# Shaping a minibinder against a DUF2384 protein

The starting design is a 65-residue minibinder that lays its second and third helices across a mostly helical face of a bacterial DUF2384 domain-containing protein.

Target sequence: MNRNNVEDLATGPQGAGRGVDAQRHSGPAIRAFFRISEEWKLSVEEQLDLLGMESRSTFFNWKRAQNARLDRDQLERVSHVLGIYKALRILFPSVEQANAWVKKPNAAPLFEGQPALGRMREGIRGLFAVRSYLDAQRGGWA

Starting binder: SAIEIFKSTVEELKEEIGDPSELFDKVNNLFFGLIDNLTPEEKEEAMDILMDLFDEIKEEMEEEQ

Predicted complex (target, then binder):
């Protein structure tokens, strides 16, 4: 009697109950991202790259609604963006200098004379590398 | 001081808000409203609080997978 064992469960899995609660982490995360993006004066293309997304229409819907449905990768990307922003505001007394930094050419070996934003746009590994670089600048000094 | 206002307000919000995502949203807005009045050491302290809340969001999302 090797019928499909799904019938032995009688009911569907509990995992189907992903209502409003499943989406609530994404709203606060994307709002933080948009605020930082405004301060850094990022283009739409730069923001898409940082979020690892291709759909412009989805992006504009999120921006209009100030809400989103982020996957795990995107949530981690926002975490790194937050970390980069916070480290910059610690390292630079001037808000103008902190917010300009991601677009300024940088001679450090990680950046090879290009803006850090270029590394950040390459993917989550680039975001992590820039965050780690800045955290080393903060945490190494006592 | 701005850091003491930040920390006491976070404590009040934690008593009112059980949802880590809603809590992060409120605390993040508070942080941005006060950040210019914080010393570098105070920014780091407030940032640690904020990033801990964001880590709770990531943990919740992982458990929902």
């Amino acid at each position: 009697m090797n019928r499909n064992n799904v019938e032995d469960l009688a009911t569907g899995p509990q995992g189907a109950g992903r209502g409003v609660d499943a989406q609530r982490h994404s709203g606060p995360a994307i709002r933080a991202f948009f605020r930082i993006s405004e301060e850094w004066k990022l283009s739409v293309e730069e923001q898409l790259d940082l979020l690892g997304m291709e759909s412009r229409s989805t992006f504009f819907n999120w921006k209009r609604a100030q809400n989103a449905r982020l996957d795990r990768d995107q949530l981690e990307r926002v975490s790194h963006v937050l970390g980069i922003y916070k480290a910059l505001r610690i390292l630079f007394p001037s808000v103008e200098q902190a917010n300009a930094w991601v677009k300024k050419p940088n001679a450090a070996p990680l950046f090879e004379g290009q803006p850090a934003l270029g590394r950040m746009r390459e993917g989550i590994r680039g975001l992590f590398a820039v965050r780690s670089y800045l955290d080393a600048q903060r945490g190494g000094w006592a | 001081s701005a850091i003491e206002i930040f920390k006491s307000t976070v404590e009040e919000l934690k008593e009112e808000i059980g949802d880590p995502s809603e809590l992060f949203d409120k605390v993040n807005n508070l942080f941005f409203g006060l950040i210019d009045n914080l010393t570098p050491e105070e920014k780091e302290e407030a940032m640690d609080i904020l990033m801990d809340l964001f880590d709770e969001i990531k943990e919740e999302m992982e458990e929902e997978q």

On binder helix 2, F24 rests against target P28, A32 and L82, while D25 and D36 form salt bridges with target R31 and R89. On helix 3, binder F54 sits among target A29, L75, V78, S79 and L82, with binder M47, M51 and M61 lining the same face.

All structures and outcomes here are computed from models of the interface, not measured. Each variant is built on and compared with the template, the best design so far.

## Along the two contact helices

What happens when E44D, M51I and M61E are made together? The variant underperforms in silico. In the template, binder E44 pairs with target R138, M51 touches target L82, and M61 lies against target H25, D71, R72 and L75. The variant cannot be placed reliably, so shorter reach and lost hydrophobic contact are only possible explanations.

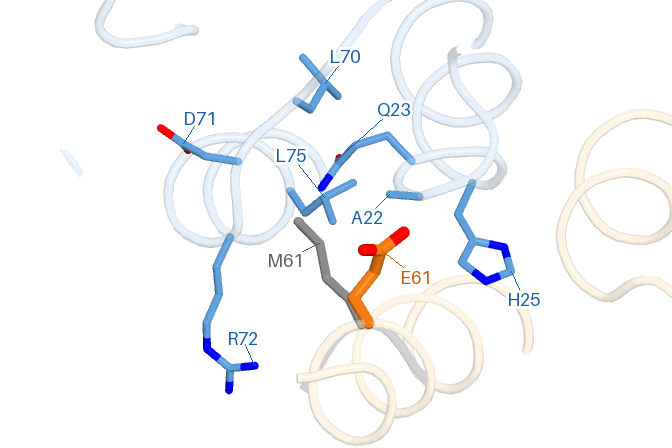
M61E is shown near target H25, D71, R72 and L75, with the old side chain gray, the new one orange and target residues blue. Here and below, any dashes link polar atoms that lie close in one sampled model; the text follows the consensus of the predictions, so the two can differ.

How do S21E, F24I and E60S fare? This combination underperforms the template. It alters binder S21, which hydrogen-bonds to target H25, the F24 ring, and E60, which pairs with target R24. No dependable arrangement emerges to show which change matters.

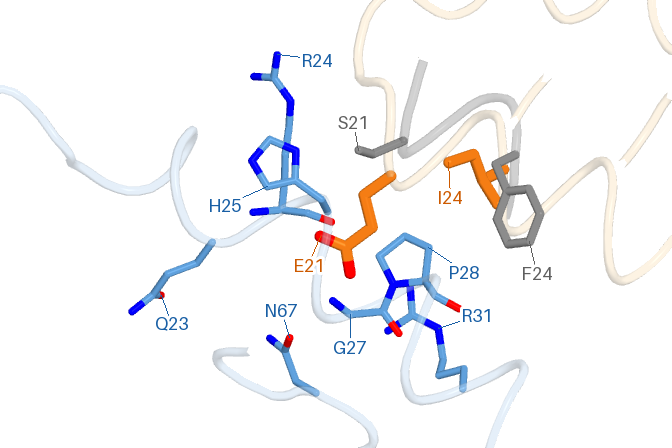
S21E and F24I are overlaid on the template's pose near target R24, H25 and P28.

What does M51N do alone? It underperforms by a wide margin, leaving the binder's placement uncertain. Methionine offers target L82 a nonpolar partner, a role the shorter, polar asparagine probably cannot fill.

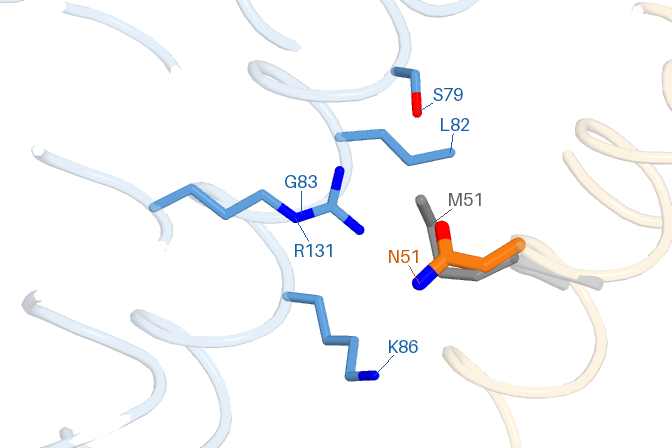
M51N appears beside target L82, G83 and K86.

And P40I, early in helix 3? This variant outperforms the starting design in silico and becomes the template. Proline only grazes target I90, whereas isoleucine settles against it, and binder M51 gains contact with target K86. Covering the hydrophobic I90 plausibly explains the gain.

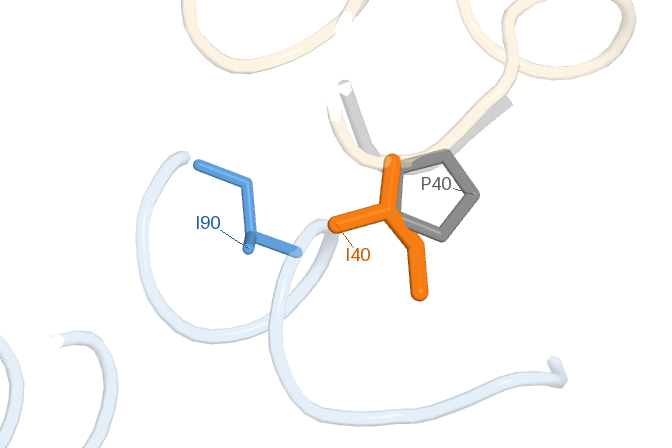
P40I is shown with target I90.

What follows from F24R? The design underperforms badly, with no trustworthy model of the complex. The binder's ring lies on target P28, A32 and L82, a nonpolar patch that likely offers little to offset burying a charge.

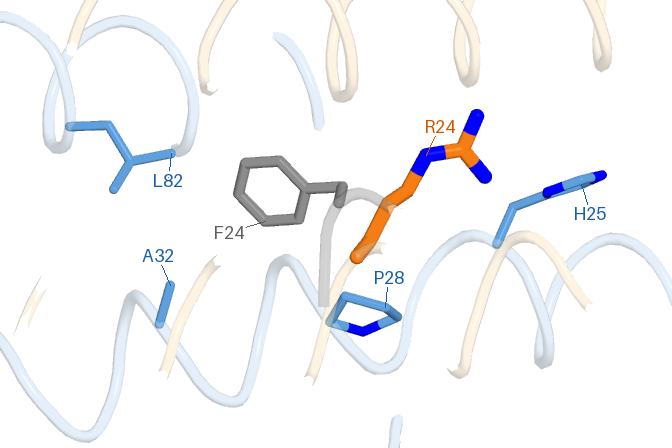
F24R is drawn with target P28, A32 and L82.

How does I35F compare? It falls far below the template in silico. Binder I35 leans on target R89, and a rigid ring may not fit there, though the variant's position is too uncertain to confirm this.

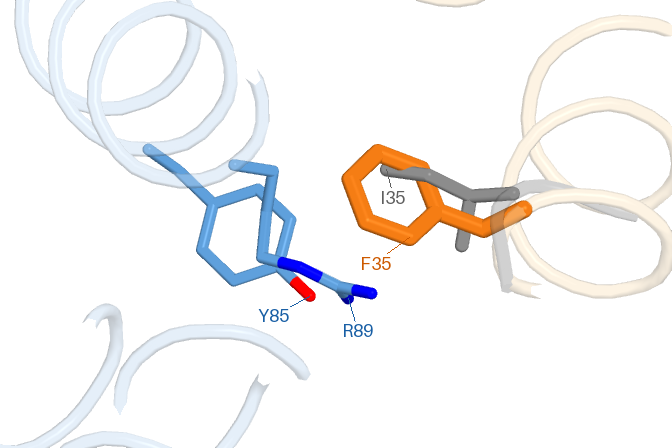
I35F is overlaid on the template's pose beside target Y85 and R89.

What about D36Y, M47Y and I57Q? Together they underperform heavily and give no clear docking arrangement. Binder D36 loses the charge that pairs with target R89. Meanwhile, polar groups arrive where binder M47 meets target K86, I90 and R138, and where I57 meets target H25 and L75. Any of these could contribute.

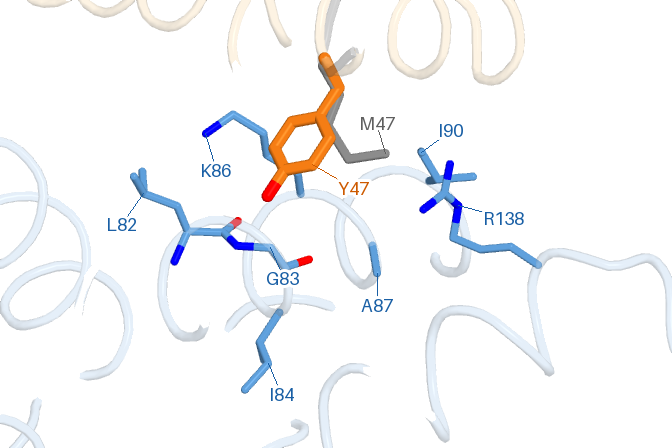
M47Y is overlaid on the template's pose near target K86, I90 and R138.

## The patch around target H25 and L75

What is the effect of M61V? It performs about level with the template, which is kept. Methionine here touches target D71 and L75, while valine touches H25, R72 and L75. A smaller hydrophobic side chain apparently makes an even trade.

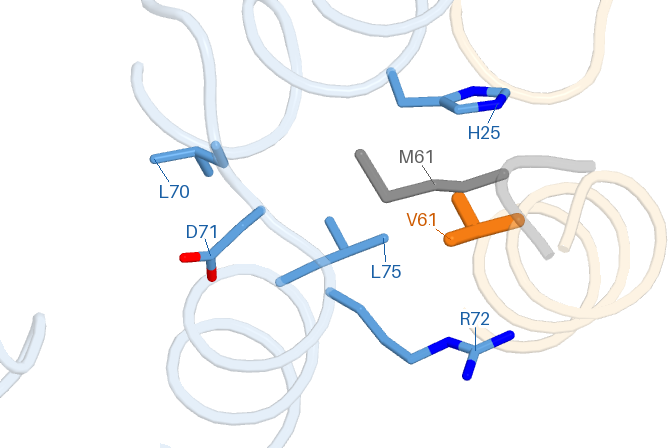
M61V is shown among target H25, D71, R72 and L75.

And M61F at the same position? It outperforms strongly in silico and is carried forward. The ring keeps target D71 and L75 while also reaching H25 and R72, suggesting that it fills the patch more completely. Binder E62 and E64 gain salt bridges to target R72 and R24, although binder D19 and M47 lose their packing against target R24 and I90, respectively.

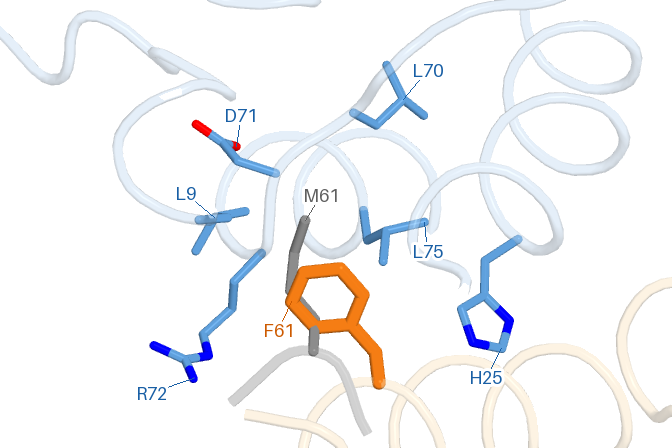
M61F is drawn with target H25, D71, R72 and L75.

## Around target R24, R89 and R138

Where do S21E, E44L and E64D lead? The variant underperforms markedly. Binder L44 still touches target I90 but cannot pair with R138. Binder E21 trades serine's hydrogen bond to target H25 for a salt bridge to R24, while binder D64 keeps its own bridge and D19 loses one. Binder positions 57, 61 and 64 also let go of H25, so the cost may arise there, at R138, or both.

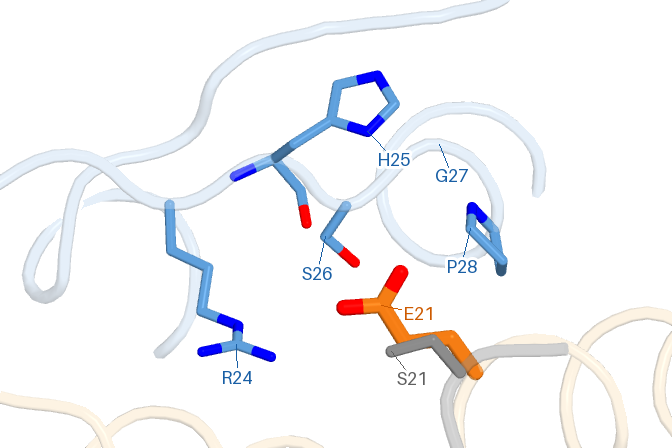
S21E appears near target R24, H25 and P28.

What comes of I35L, a swap between isomers? It underperforms by a large margin. Leucine keeps target R89 and adds Y85, and binder K43 gains a hydrogen bond to the R89 backbone. However, binder I40 loses target I90. That may matter, though it hardly explains so large a drop.

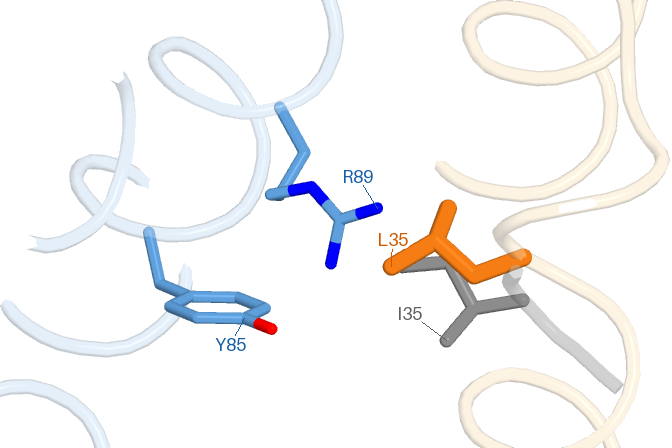
I35L is shown beside target Y85 and R89.

How does K43R fare? It too underperforms sharply. Arginine gains a hydrogen bond to the backbone of target R89 but gives up lysine's packing there, and the positive charges remain close. The contacts leave the size of the loss unexplained.

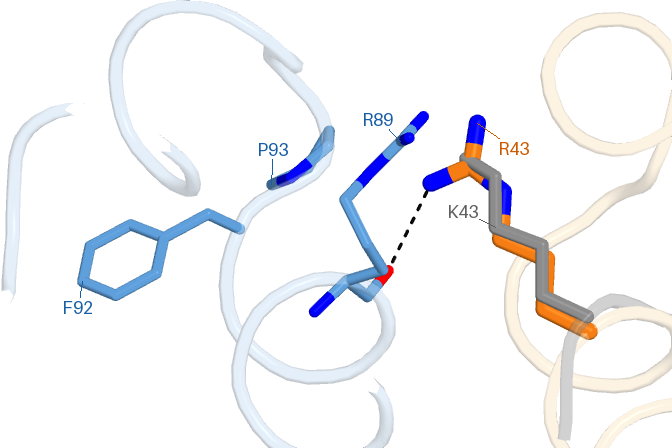
K43R is drawn with target R89, F92 and P93.

What if K43R comes with N28S and I57V? This set outperforms in silico, and all three changes enter the template. Binder R43 now both hydrogen-bonds to and lies against target R89. Binder S28 gives up asparagine's faint touch on target A32, V57 keeps target H25, and F32 gains target I36. The smaller side chains may let the helices seat differently, but neither can be credited alone.

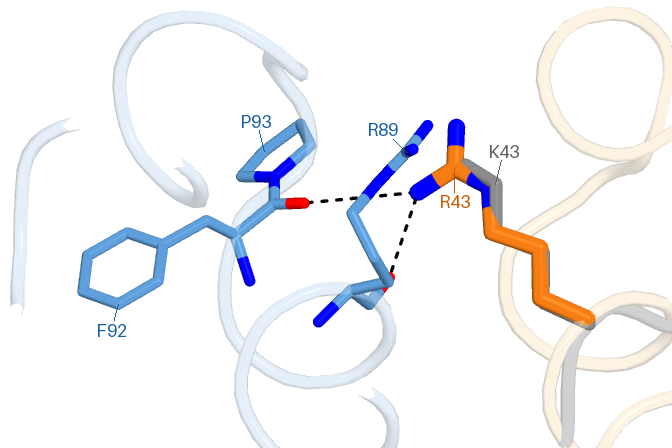
K43R, in the combined variant, appears beside target R89, F92 and P93.

## The binder's C-terminal end

What does Q65Y do at the binder's tip? The result underperforms the template. Glutamine has no consistent partner and tyrosine merely brushes target R72, so the contacts offer no clear reason.

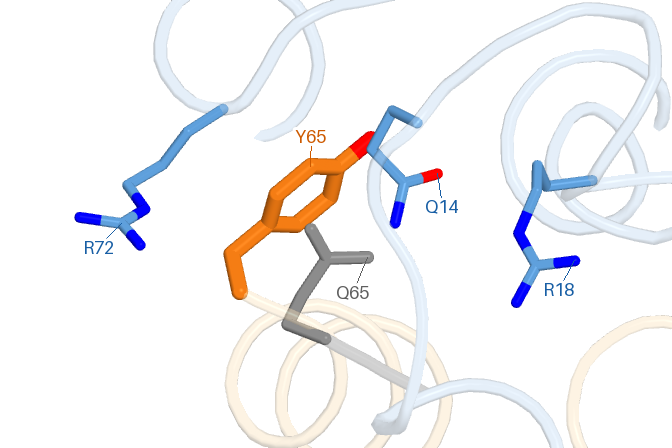
Q65Y is shown with target Q14, R18 and R72.

And F61Y, which adds a hydroxyl? It roughly matches the template in silico, so F61 stays. Tyrosine preserves the ring's contacts and adds backbone-involving hydrogen bonds with target H25 and R72, while binder R43 reaches the backbone of target P93. Such bonds may only repay the cost of displacing water.

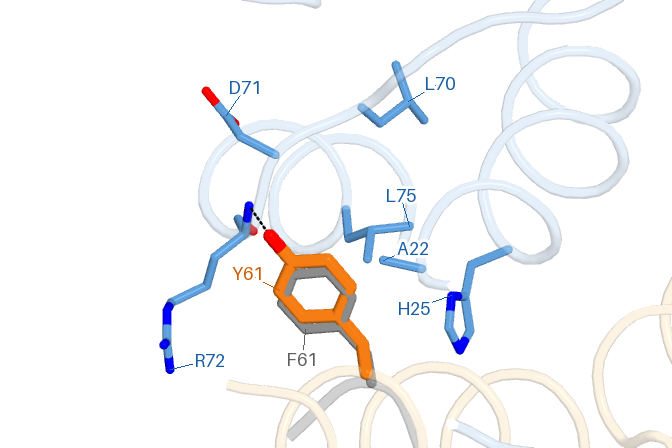
F61Y sits among target H25, D71, R72 and L75.

## Across the target's helical face

What happens with D25Y, F32E and E64G? They underperform severely, and the binder has no reliable placement. The changes remove the acids that pair with target R31 and R24, along with the ring covering target R35, I36 and Y85. Their separate costs are unknown.

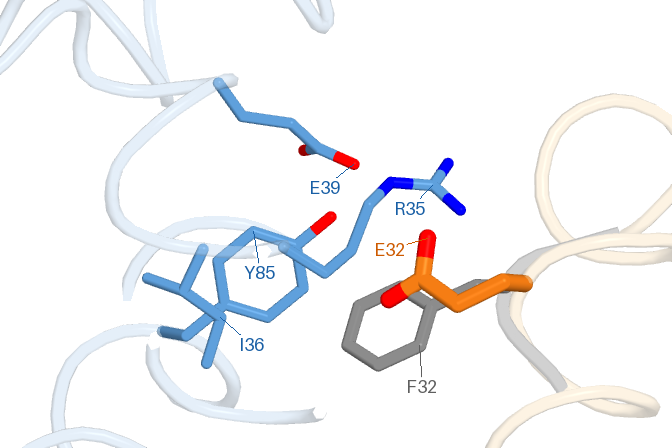
F32E is overlaid on the template's pose near target R35, I36, E39 and Y85.

How do I40L, K58Y and F61E compare? The variant underperforms, and the template stands. Binder L40 keeps target I90 and adds P93. Binder Y58 trades lysine's links to target E76 and S79 for S26, A29 and L75, while E61 holds none of the ring's contacts. The binder shifts, and its F24 leaves target A32 and L82, suggesting that the disruption spreads beyond the changed positions.

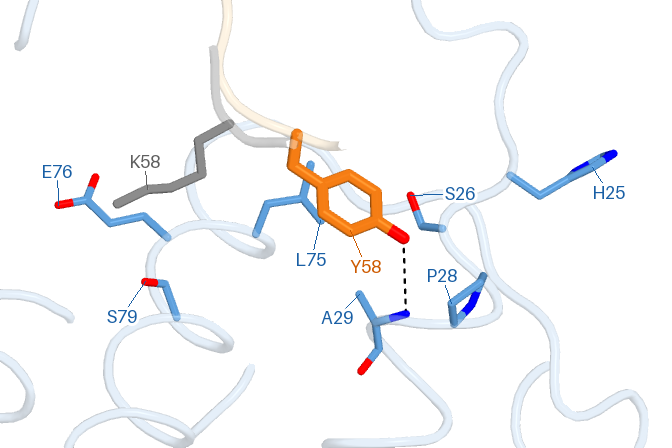
K58Y is drawn with target A29, L75, E76 and S79.

## The whole interface

The best design carries N28S, P40I, K43R, I57V and M61F. It far outperforms the start in silico, with a confidently predicted interface.

Final binder: SAIEIFKSTVEELKEEIGDPSELFDKVSNLFFGLIDNLTIEEREEAMDILMDLFDEVKEEFEEEQ

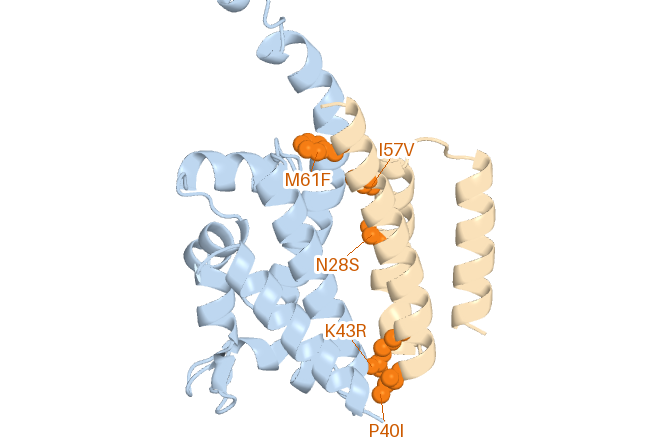
The final complex shows the target in pale blue and the binder in pale orange, with side chains that differ from the start as orange spheres.

The predictions favor a hydrophobic strip, with binder F24, M47, M51 and F54 around target L82, isoleucine at 40 against target I90, and phenylalanine or tyrosine at 61 between target H25 and L75. Binder F32 extends this surface toward target Y85, and position 35 prefers isoleucine to leucine or phenylalanine. F54 is never varied, so its role rests on contacts alone.

Around that strip, the favored design matches charges. Binder acids at 19, 25, 36, 44, 60, 62 and 64 face target arginines, D48 meets target K86, and K58 meets target E76, though none is tested singly. Arginine at binder position 43 is favored only in the company of S28 and V57.

The predictions argue against charge at binder position 24, a small polar residue at 51, tyrosine at 65 and, less certainly, an acid at 61. They favor well-fitted nonpolar contact, while an extra hydrogen bond alone does not ensure a gain.